The target is an LpdD-like chaperone-like domain-containing protein from Bacillota.

Target sequence: MNSIRERVGTGKYVVEGFAIWCGEALNITIGGGEKYHIGAVGIAIPSSLKGENKRSATTSVLCIQEHKEDEYARYAAKHLATALDCVVTVSIGIHIDDVSKEDIEVLSNNFKEIIDKFEKSLSSRTKSKSSLSYF

Starting nanobody, numbered sequentially rather than by an antibody scheme: QVQLQESGGGLVQPGGSLRLSCAASGRTLSFSDHSWFRQAPGKEREFVAVAFWFFGKTFYADSVQGRFTVSRDDAKNTVYLQMNSLKPEDTAVYYCAITVYTTGTTSTTYWGQGTQVTVSS

Co-folded model of the target and the binder:
């Protein structure tokens, strides 16, 4: 089973994840902060936009706890499904106790960076996609 | 493109209340931080409040903590600033700002045109 591991930041600002190809689809788990958990699960299915030459993705999210991981899951799944043109599921939990404004700024940047890293690394290891579409 | 339309400013007596609105168009408020800044005549624009989409936390400048509250209504694609116990030093032009995140660490901030709040006896 093919897998990719990514990590950004250190200490309480760590965001790390593990992506596994399940056929032509991805299953990704992302954890971060001081305590890892699953706060939300999202799935995105790529689609074409009419009148524009850009892909998009239809998303669905289940929030396991009462807070904002649903938006993280939605963001990650939508971004990666759009970029990689495949179904993406994401399980995500990021937590810091007594989070400050500065803590959020660092963690949100690290979260966005790990999504970018996954996009790059998963594109280069595509199991069912042609790399020639990048001309 | 995101367009922001602020409303709800005006003249109010000390101790009064106002609710500012910032209606967004061109995209939903998903994956965006929203904030309020203000600028008094002859002064620098200063931070008032921010609501982060990450963690869903809000933060306020010390000068408004406990008096101002940020909220949003996703159905109306609108953010609000509830201002209570207003003081003359709150007199300023208030600006709504929305920060959207695009690719990686790239972000874009969109600004409203501002709404005047005047607190005078």
């Amino acid at each position: 089973m093919n897998s990719i591991r990514e990590r950004v930041g250190t200490g309480k600002y760590v965001v790390e994840g593990f992506a596994i190809w399940c056929g032509e689809a991805l299953n990704i788990t992302i954890g971060g902060g001081e305590k890892y958990h699953i706060g939300a699960v999202g799935i995105a299915i790529p689609s074409s936009l009419k009148g524009e030459n850009k892909r998009s993705a239809t998303t669905s999210v289940l929030c396991i706890q009462e807070h904002k991981e649903d938006e993280y899951a939605r963001y990650a799944a939508k971004h990666l499904a759009t970029a990689l043109d495949c179904v993406v599921t994401v399980s995500i939990g990021i937590h810091i106790d007594d989070v400050s404004k500065e803590d959020i700024e660092v963690l949100s940047n690290n979260f966005k960076e790990i999504i970018d890293k996954f996009e790059k690394s998963l594109s280069s290891r595509t199991k069912s996609k042609s790399s020639l579409s990048y001309f | 493109q995101v367009q922001l339309q602020e409303s709800g400013g005006g003249l109010v007596q000390p101790g009064g209340s106002l609710r500012l609105s910032c209606a967004a168009s061109g995209r939903t408020l998903s994956f965006s931080d929203h904030s309020w800044f203000r600028q008094a005549p002859g002064k620098e624009r200063e931070f008032v409040a921010v609501a982060f989409w990450f963690f869903g936390k809000t933060f306020y400048a010390d000068s408004v903590q406990g008096r101002f509250t940020v909220s949003r209504d996703d159905a109306k694609n609108t953010v609000y600033l509830q201002m209570n116990s207003l003081k003359p030093e709150d007199t300023a032009v208030y600006y709504c700002a929305i920060t959207v995140y695009t690719t990686g660490t790239t972000s874009t901030t969109y600004w409203g045109q501002g709404t005047q709040v005047t607190v005078s006896s």

All structures and effects described here are computed predictions, not measurements.

The first variant, S30V+T106S, alters binder Ser30 in CDR1 and Thr106 in CDR3, whose original contacts are unknown because the starting design cannot be placed reliably on the target. Introduced together, the substitutions produce a large gain in predicted binding, and the variant becomes the incumbent. Val30 only grazes target Tyr75, and Ser106 only grazes target Asn109. Such faint contacts do not explain the gain, and neither substitution can be credited alone.

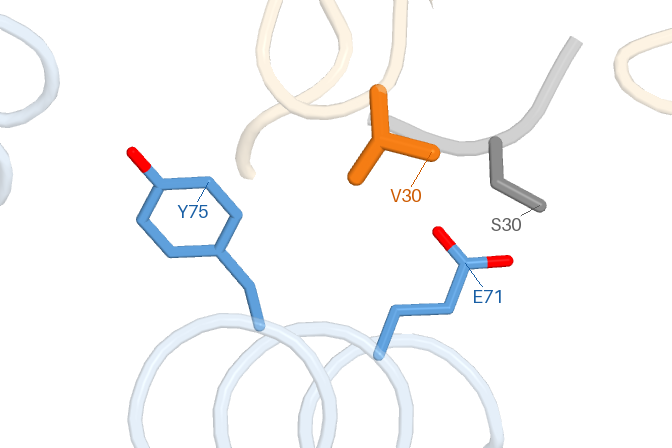
S30V is shown near target Glu71 and Tyr75, with the old side chain gray, the new one orange and target residues blue. These views use one predicted model apiece and draw its polar contacts as dashes; the discussion ignores those that don't recur across predictions.

V50P+G56A changes two CDR2 residues: Val50, which rests against target Lys101, and Gly56, which brushes target Lys68. The variant is predicted to perform far worse than the incumbent and is discarded. No reliable binding orientation remains. Proline may distort the strand leading into CDR2, although the two effects cannot be separated.

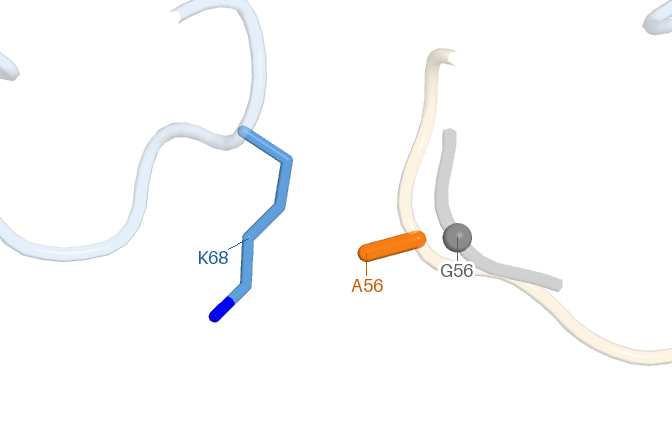
G56A is shown beside target Lys68.

F31L replaces a CDR1 ring that lies against target Tyr75, Ser108, Phe111 and Lys112. The substitution is expected to lower affinity sharply and is not kept. The model no longer settles on a binding mode. Leucine is also hydrophobic, so this patch probably calls for the reach and flat face of an aromatic ring.

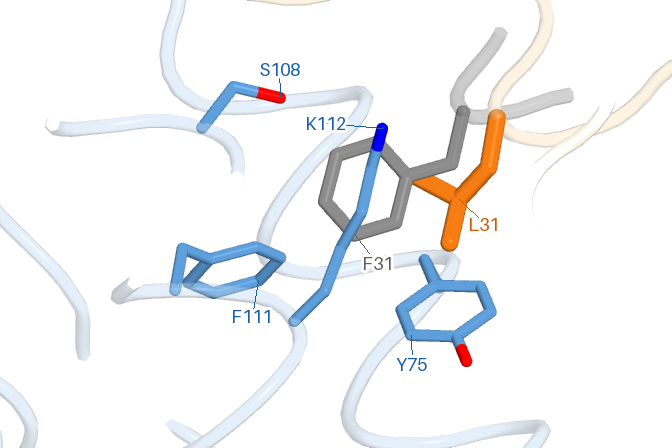
F31L is shown with target Tyr75, Ser108, Phe111 and Lys112.

G104H adds a side chain to CDR3, where Gly104 makes marginal contact with target Asp116. Due to G104H, the modelled interaction is severely undermined, and the incumbent stands. The variant has no well-defined position on the target. The sparse original contact does not explain this, but the loop may need glycine's small size or backbone freedom.

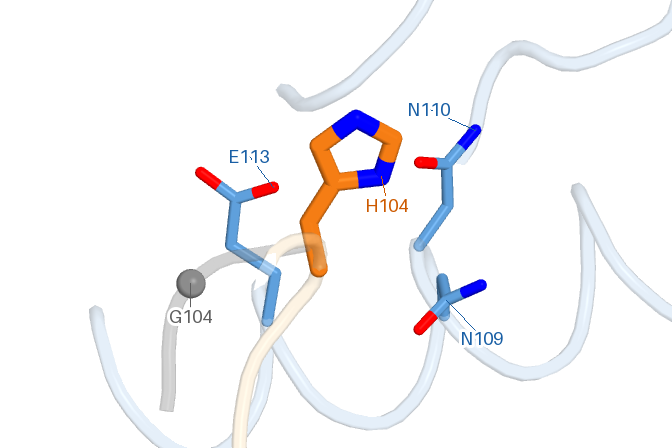
G104H, overlaid on the incumbent's pose, is shown near target Asn109, Asn110 and Glu113.

W53L alters CDR2 Trp53, which hydrogen-bonds to target Glu71 and lies against Glu71, Tyr72, Tyr75 and Phe111. Introduced into the incumbent, it produces a large loss in predicted binding and is dropped. Leu53 still touches Glu71 and Tyr72 but loses Tyr75, Phe111 and the hydrogen bond. The broad indole seems necessary to span this group of aromatic residues.

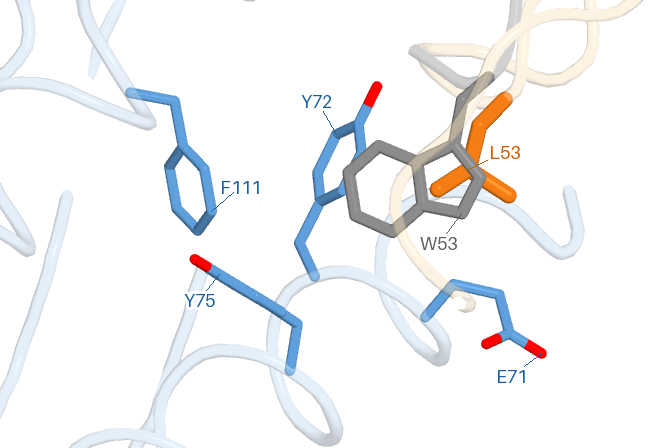
W53L is shown with target Glu71, Tyr72, Tyr75 and Phe111.

F55S changes CDR2 Phe55, which sits among target Ile94, Val99, Ile104 and Leu107 and makes a backbone hydrogen bond to target Tyr72. Against the target, this variant is predicted to fare much worse than the incumbent, which is retained. A dependable pose is lost. A small polar serine presumably leaves this aliphatic pocket unfilled.

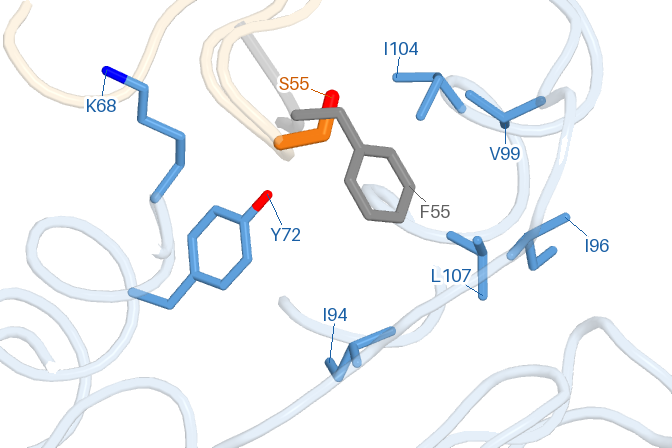
F55S is shown with target Lys68, Tyr72, Ile94, Ile96, Val99, Ile104 and Leu107.

V50I adds one methylene group to the binder valine that contacts target Lys101. It is expected to reduce affinity greatly and is rejected. Ile50 keeps the Lys101 contact, while elsewhere binder Phe31 loses target Ser108. The added bulk may shift how the nanobody sits, but the contacts hardly account for so large an effect.

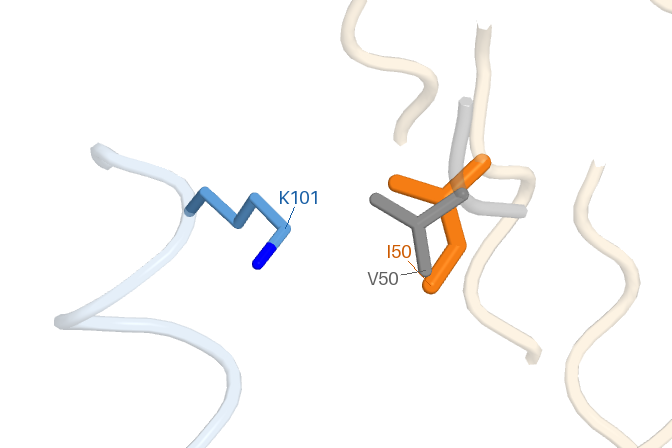
V50I is shown against target Lys101.

G104R places a long, positively charged side chain at the CDR3 glycine that skims target Asp116. With this substitution, the predicted interaction is badly weakened, and the incumbent is unchanged. No convincing complex emerges, despite the nearby acidic residue. Together with G104H, this suggests that the loop accommodates large side chains poorly at this position.

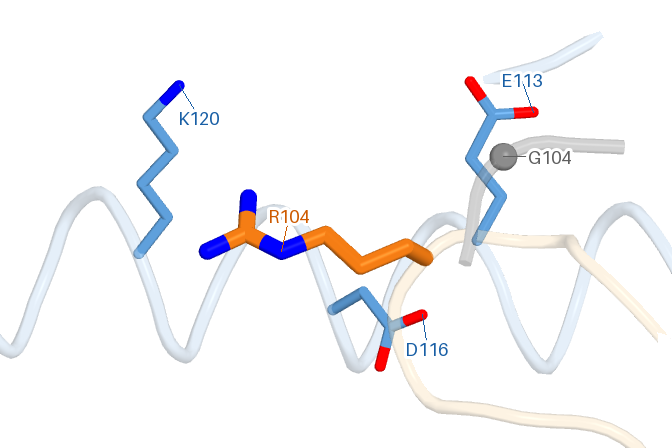
G104R, overlaid on the incumbent's pose, is shown near target Glu113, Asp116 and Lys120.

F54W enlarges a CDR2 ring that nestles among target Tyr72, Ile94, Leu107 and Phe111. In the incumbent background, it produces a steep loss in computed binding and is set aside. The nanobody can no longer be placed with confidence. The pocket is probably too confined for a rigid, two-ring side chain.

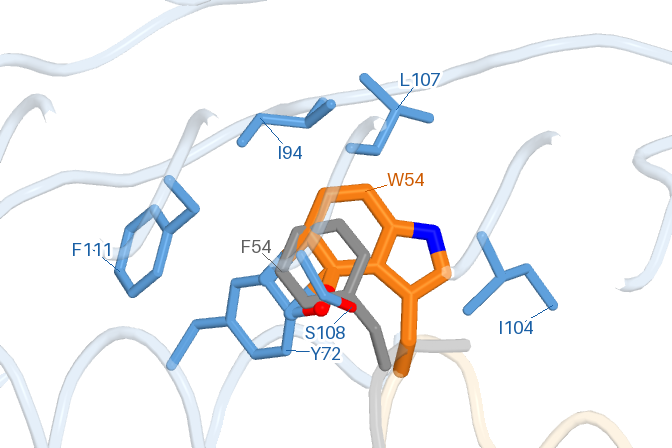
F54W is shown with target Tyr72, Ile94, Ile104, Leu107, Ser108 and Phe111.

G56R replaces the CDR2 glycine that lightly touches target Lys68. The variant is predicted to perform better than the incumbent and takes its place. Arg56 lies along Lys68 and forms a salt bridge with target Asp70. Its length likely supplies both packing and access to a complementary charge that glycine cannot use.

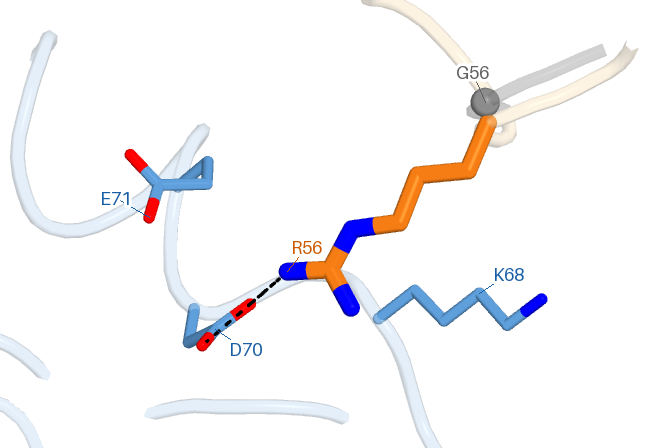
G56R is shown with target Lys68, Asp70 and Glu71.

W53A truncates the binder tryptophan, which in the new incumbent covers target Glu71, Tyr72, Tyr75 and Phe111. The substitution is expected to lower affinity substantially and is not adopted. Ala53 keeps only a trace of contact with Tyr72. Binder Phe31 gains target Tyr72, binder Phe54 trades target Phe111 for Ile104, and binder Arg56 loses target Lys68. Binder Asp74 also approaches the like-charged target Glu71. As with leucine, lost aromatic surface is the probable cause, and the rearrangement does not compensate.

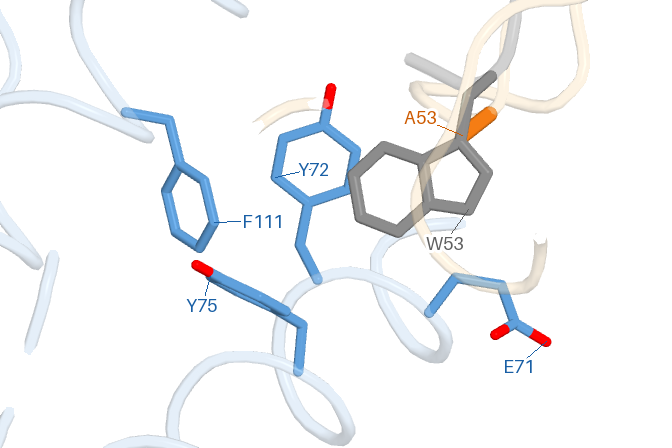
W53A is shown with target Glu71, Tyr72, Tyr75 and Phe111.

F59P alters CDR2 Phe59, which leans on target Ser100, Lys101 and Ile104. Due to F59P, the modelled interaction is heavily compromised, so the incumbent remains. The binding orientation becomes uncertain. Proline removes both the aromatic ring and a backbone amide hydrogen, so lost packing and a disturbed strand could each contribute.

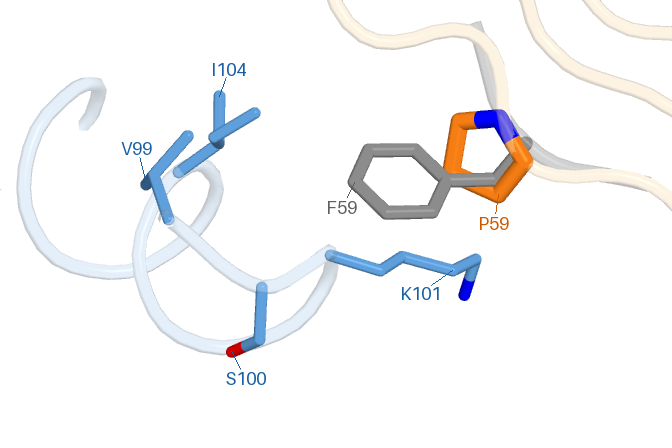
F59P, overlaid on the incumbent's pose, is shown with target Val99, Ser100, Lys101 and Ile104.

F52W+R56E enlarges CDR2 Phe52, which contacts target Lys101, Ile104 and Glu105, and reverses the charge of binder Arg56, which touches target Lys68 and pairs with Asp70. Introduced into the incumbent, the pair produces a large loss in predicted binding and is discarded. No trustworthy pose is found. Glu56 may repel Asp70 and Trp52 may crowd the target helix, but their contributions are unresolved.

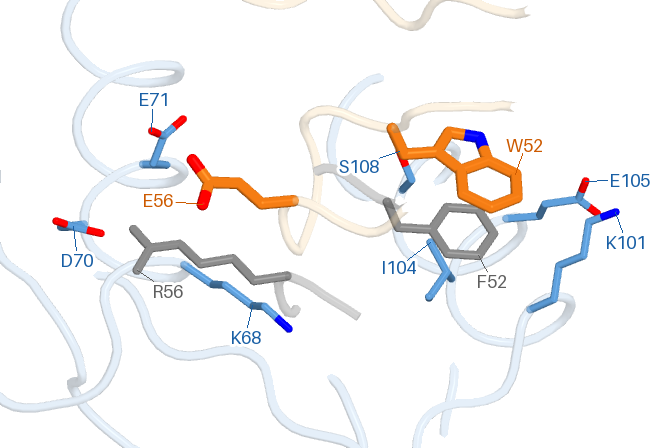
F52W+R56E is shown with target Lys68, Asp70, Glu71, Lys101, Ile104, Glu105 and Ser108.

K57T shortens CDR2 Lys57, which lies across target Val99 and Ile104. The variant is predicted to perform worse than the incumbent and is not carried forward. Thr57 retains Ile104 but no longer reaches Val99. Lysine thus appears to contribute through the long hydrocarbon portion of its side chain.

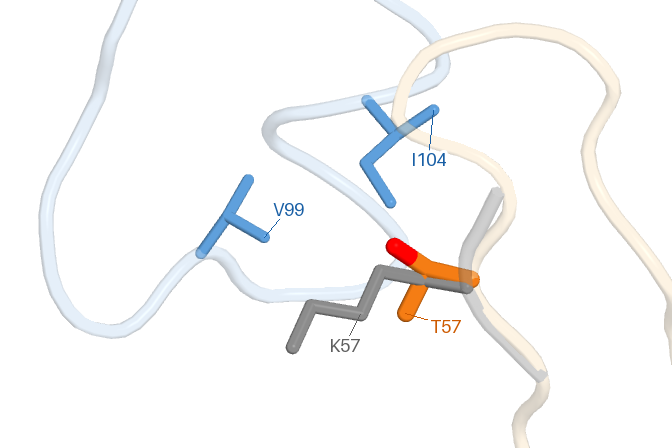
K57T is shown with target Val99 and Ile104.

F31S puts a small polar residue in place of the CDR1 ring that meets target Tyr75, Ser108, Phe111 and Lys112. It is expected to cause a large drop in affinity, and the incumbent is kept. Ser31 makes no persistent target contact, and binder Tyr101 in CDR3 loses target Ser108 and Asn109. Binder Trp53, Phe54 and Phe55 gain target Lys112, Ile104 and Tyr72, respectively, without making up the deficit. The result agrees with F31L in suggesting that the ring anchors this side of the interface.

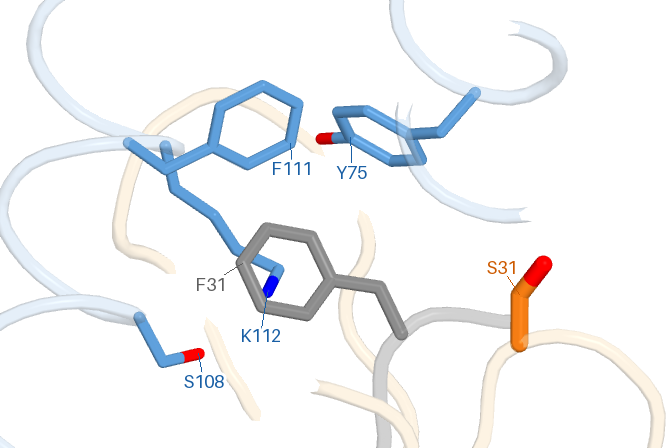
F31S is shown with target Tyr75, Ser108, Phe111 and Lys112.

F54M introduces a flexible thioether side chain where binder Phe54 contacts target Tyr72, Ile94, Leu107 and Phe111. Due to F54M, the predicted interaction is reinforced, and the variant becomes the incumbent. Met54 preserves these contacts and adds target Ser108. Methionine can probably bend to fit the pocket, consistent with the poor result for bulkier, rigid tryptophan.

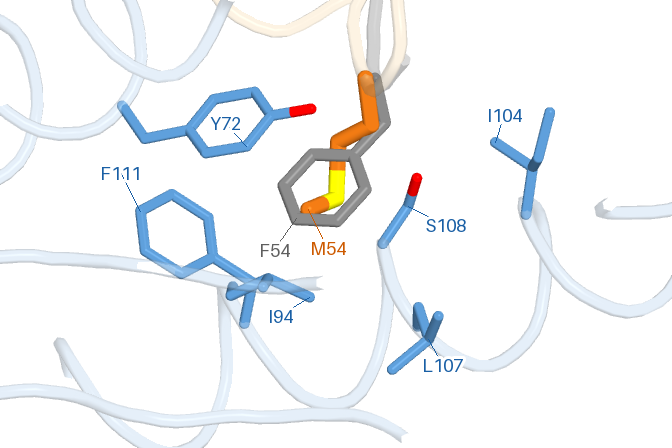
F54M is shown with target Tyr72, Ile94, Ile104, Leu107, Ser108 and Phe111.

The best design overall is S30V+F54M+G56R+T106S, which has a confidently modelled interface and is predicted to bind far better than the starting nanobody.

Final sequence: QVQLQESGGGLVQPGGSLRLSCAASGRTLVFSDHSWFRQAPGKEREFVAVAFWMFRKTFYADSVQGRFTVSRDDAKNTVYLQMNSLKPEDTAVYYCAITVYTTGTSSTTYWGQGTQVTVSS

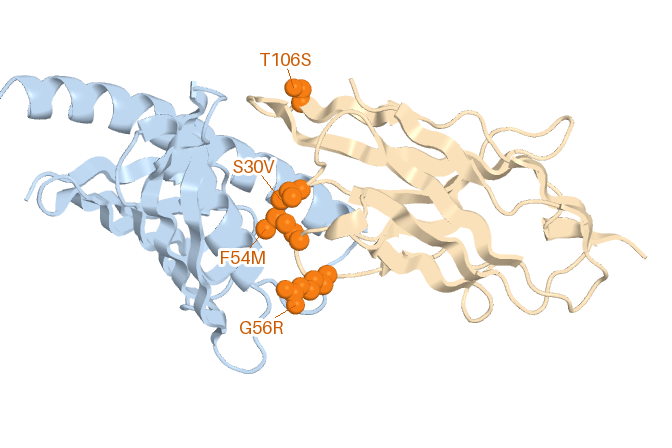
The final complex is shown with the target pale blue, the binder pale orange and the side chains that differ from the start as orange spheres.

For this target, the predictions favor a largely hydrophobic interface carried by CDR2 and supported by CDR1. Binder Phe31 and Trp53 supply large aromatic surfaces to the helical patch around target Tyr75 and Phe111. Binder Phe55 fills the site formed by target Ile94, Val99, Ile104 and Leu107, while the adjoining pocket prefers flexible methionine at binder position 54. Long side chains suit the edge, with binder Arg56 pairing with target Asp70 and binder Lys57 reaching target Val99. Binder Phe47, Val50, Phe52 and Phe59 gather around target Lys101, and binder Tyr101 covers target Ser108, Asn109 and Lys112, although Phe47 and Tyr101 are untested. Binder Val30 and Ser106 are favored as a pair, for reasons the contacts leave open.

The predictions disfavor smaller side chains at binder positions 31, 53, 55 and 57, added bulk at 50, 54 and 104, and proline at 59. Proline at 50, tryptophan at 52, and alanine or glutamate at 56 also warrant caution, though each appears only alongside another substitution.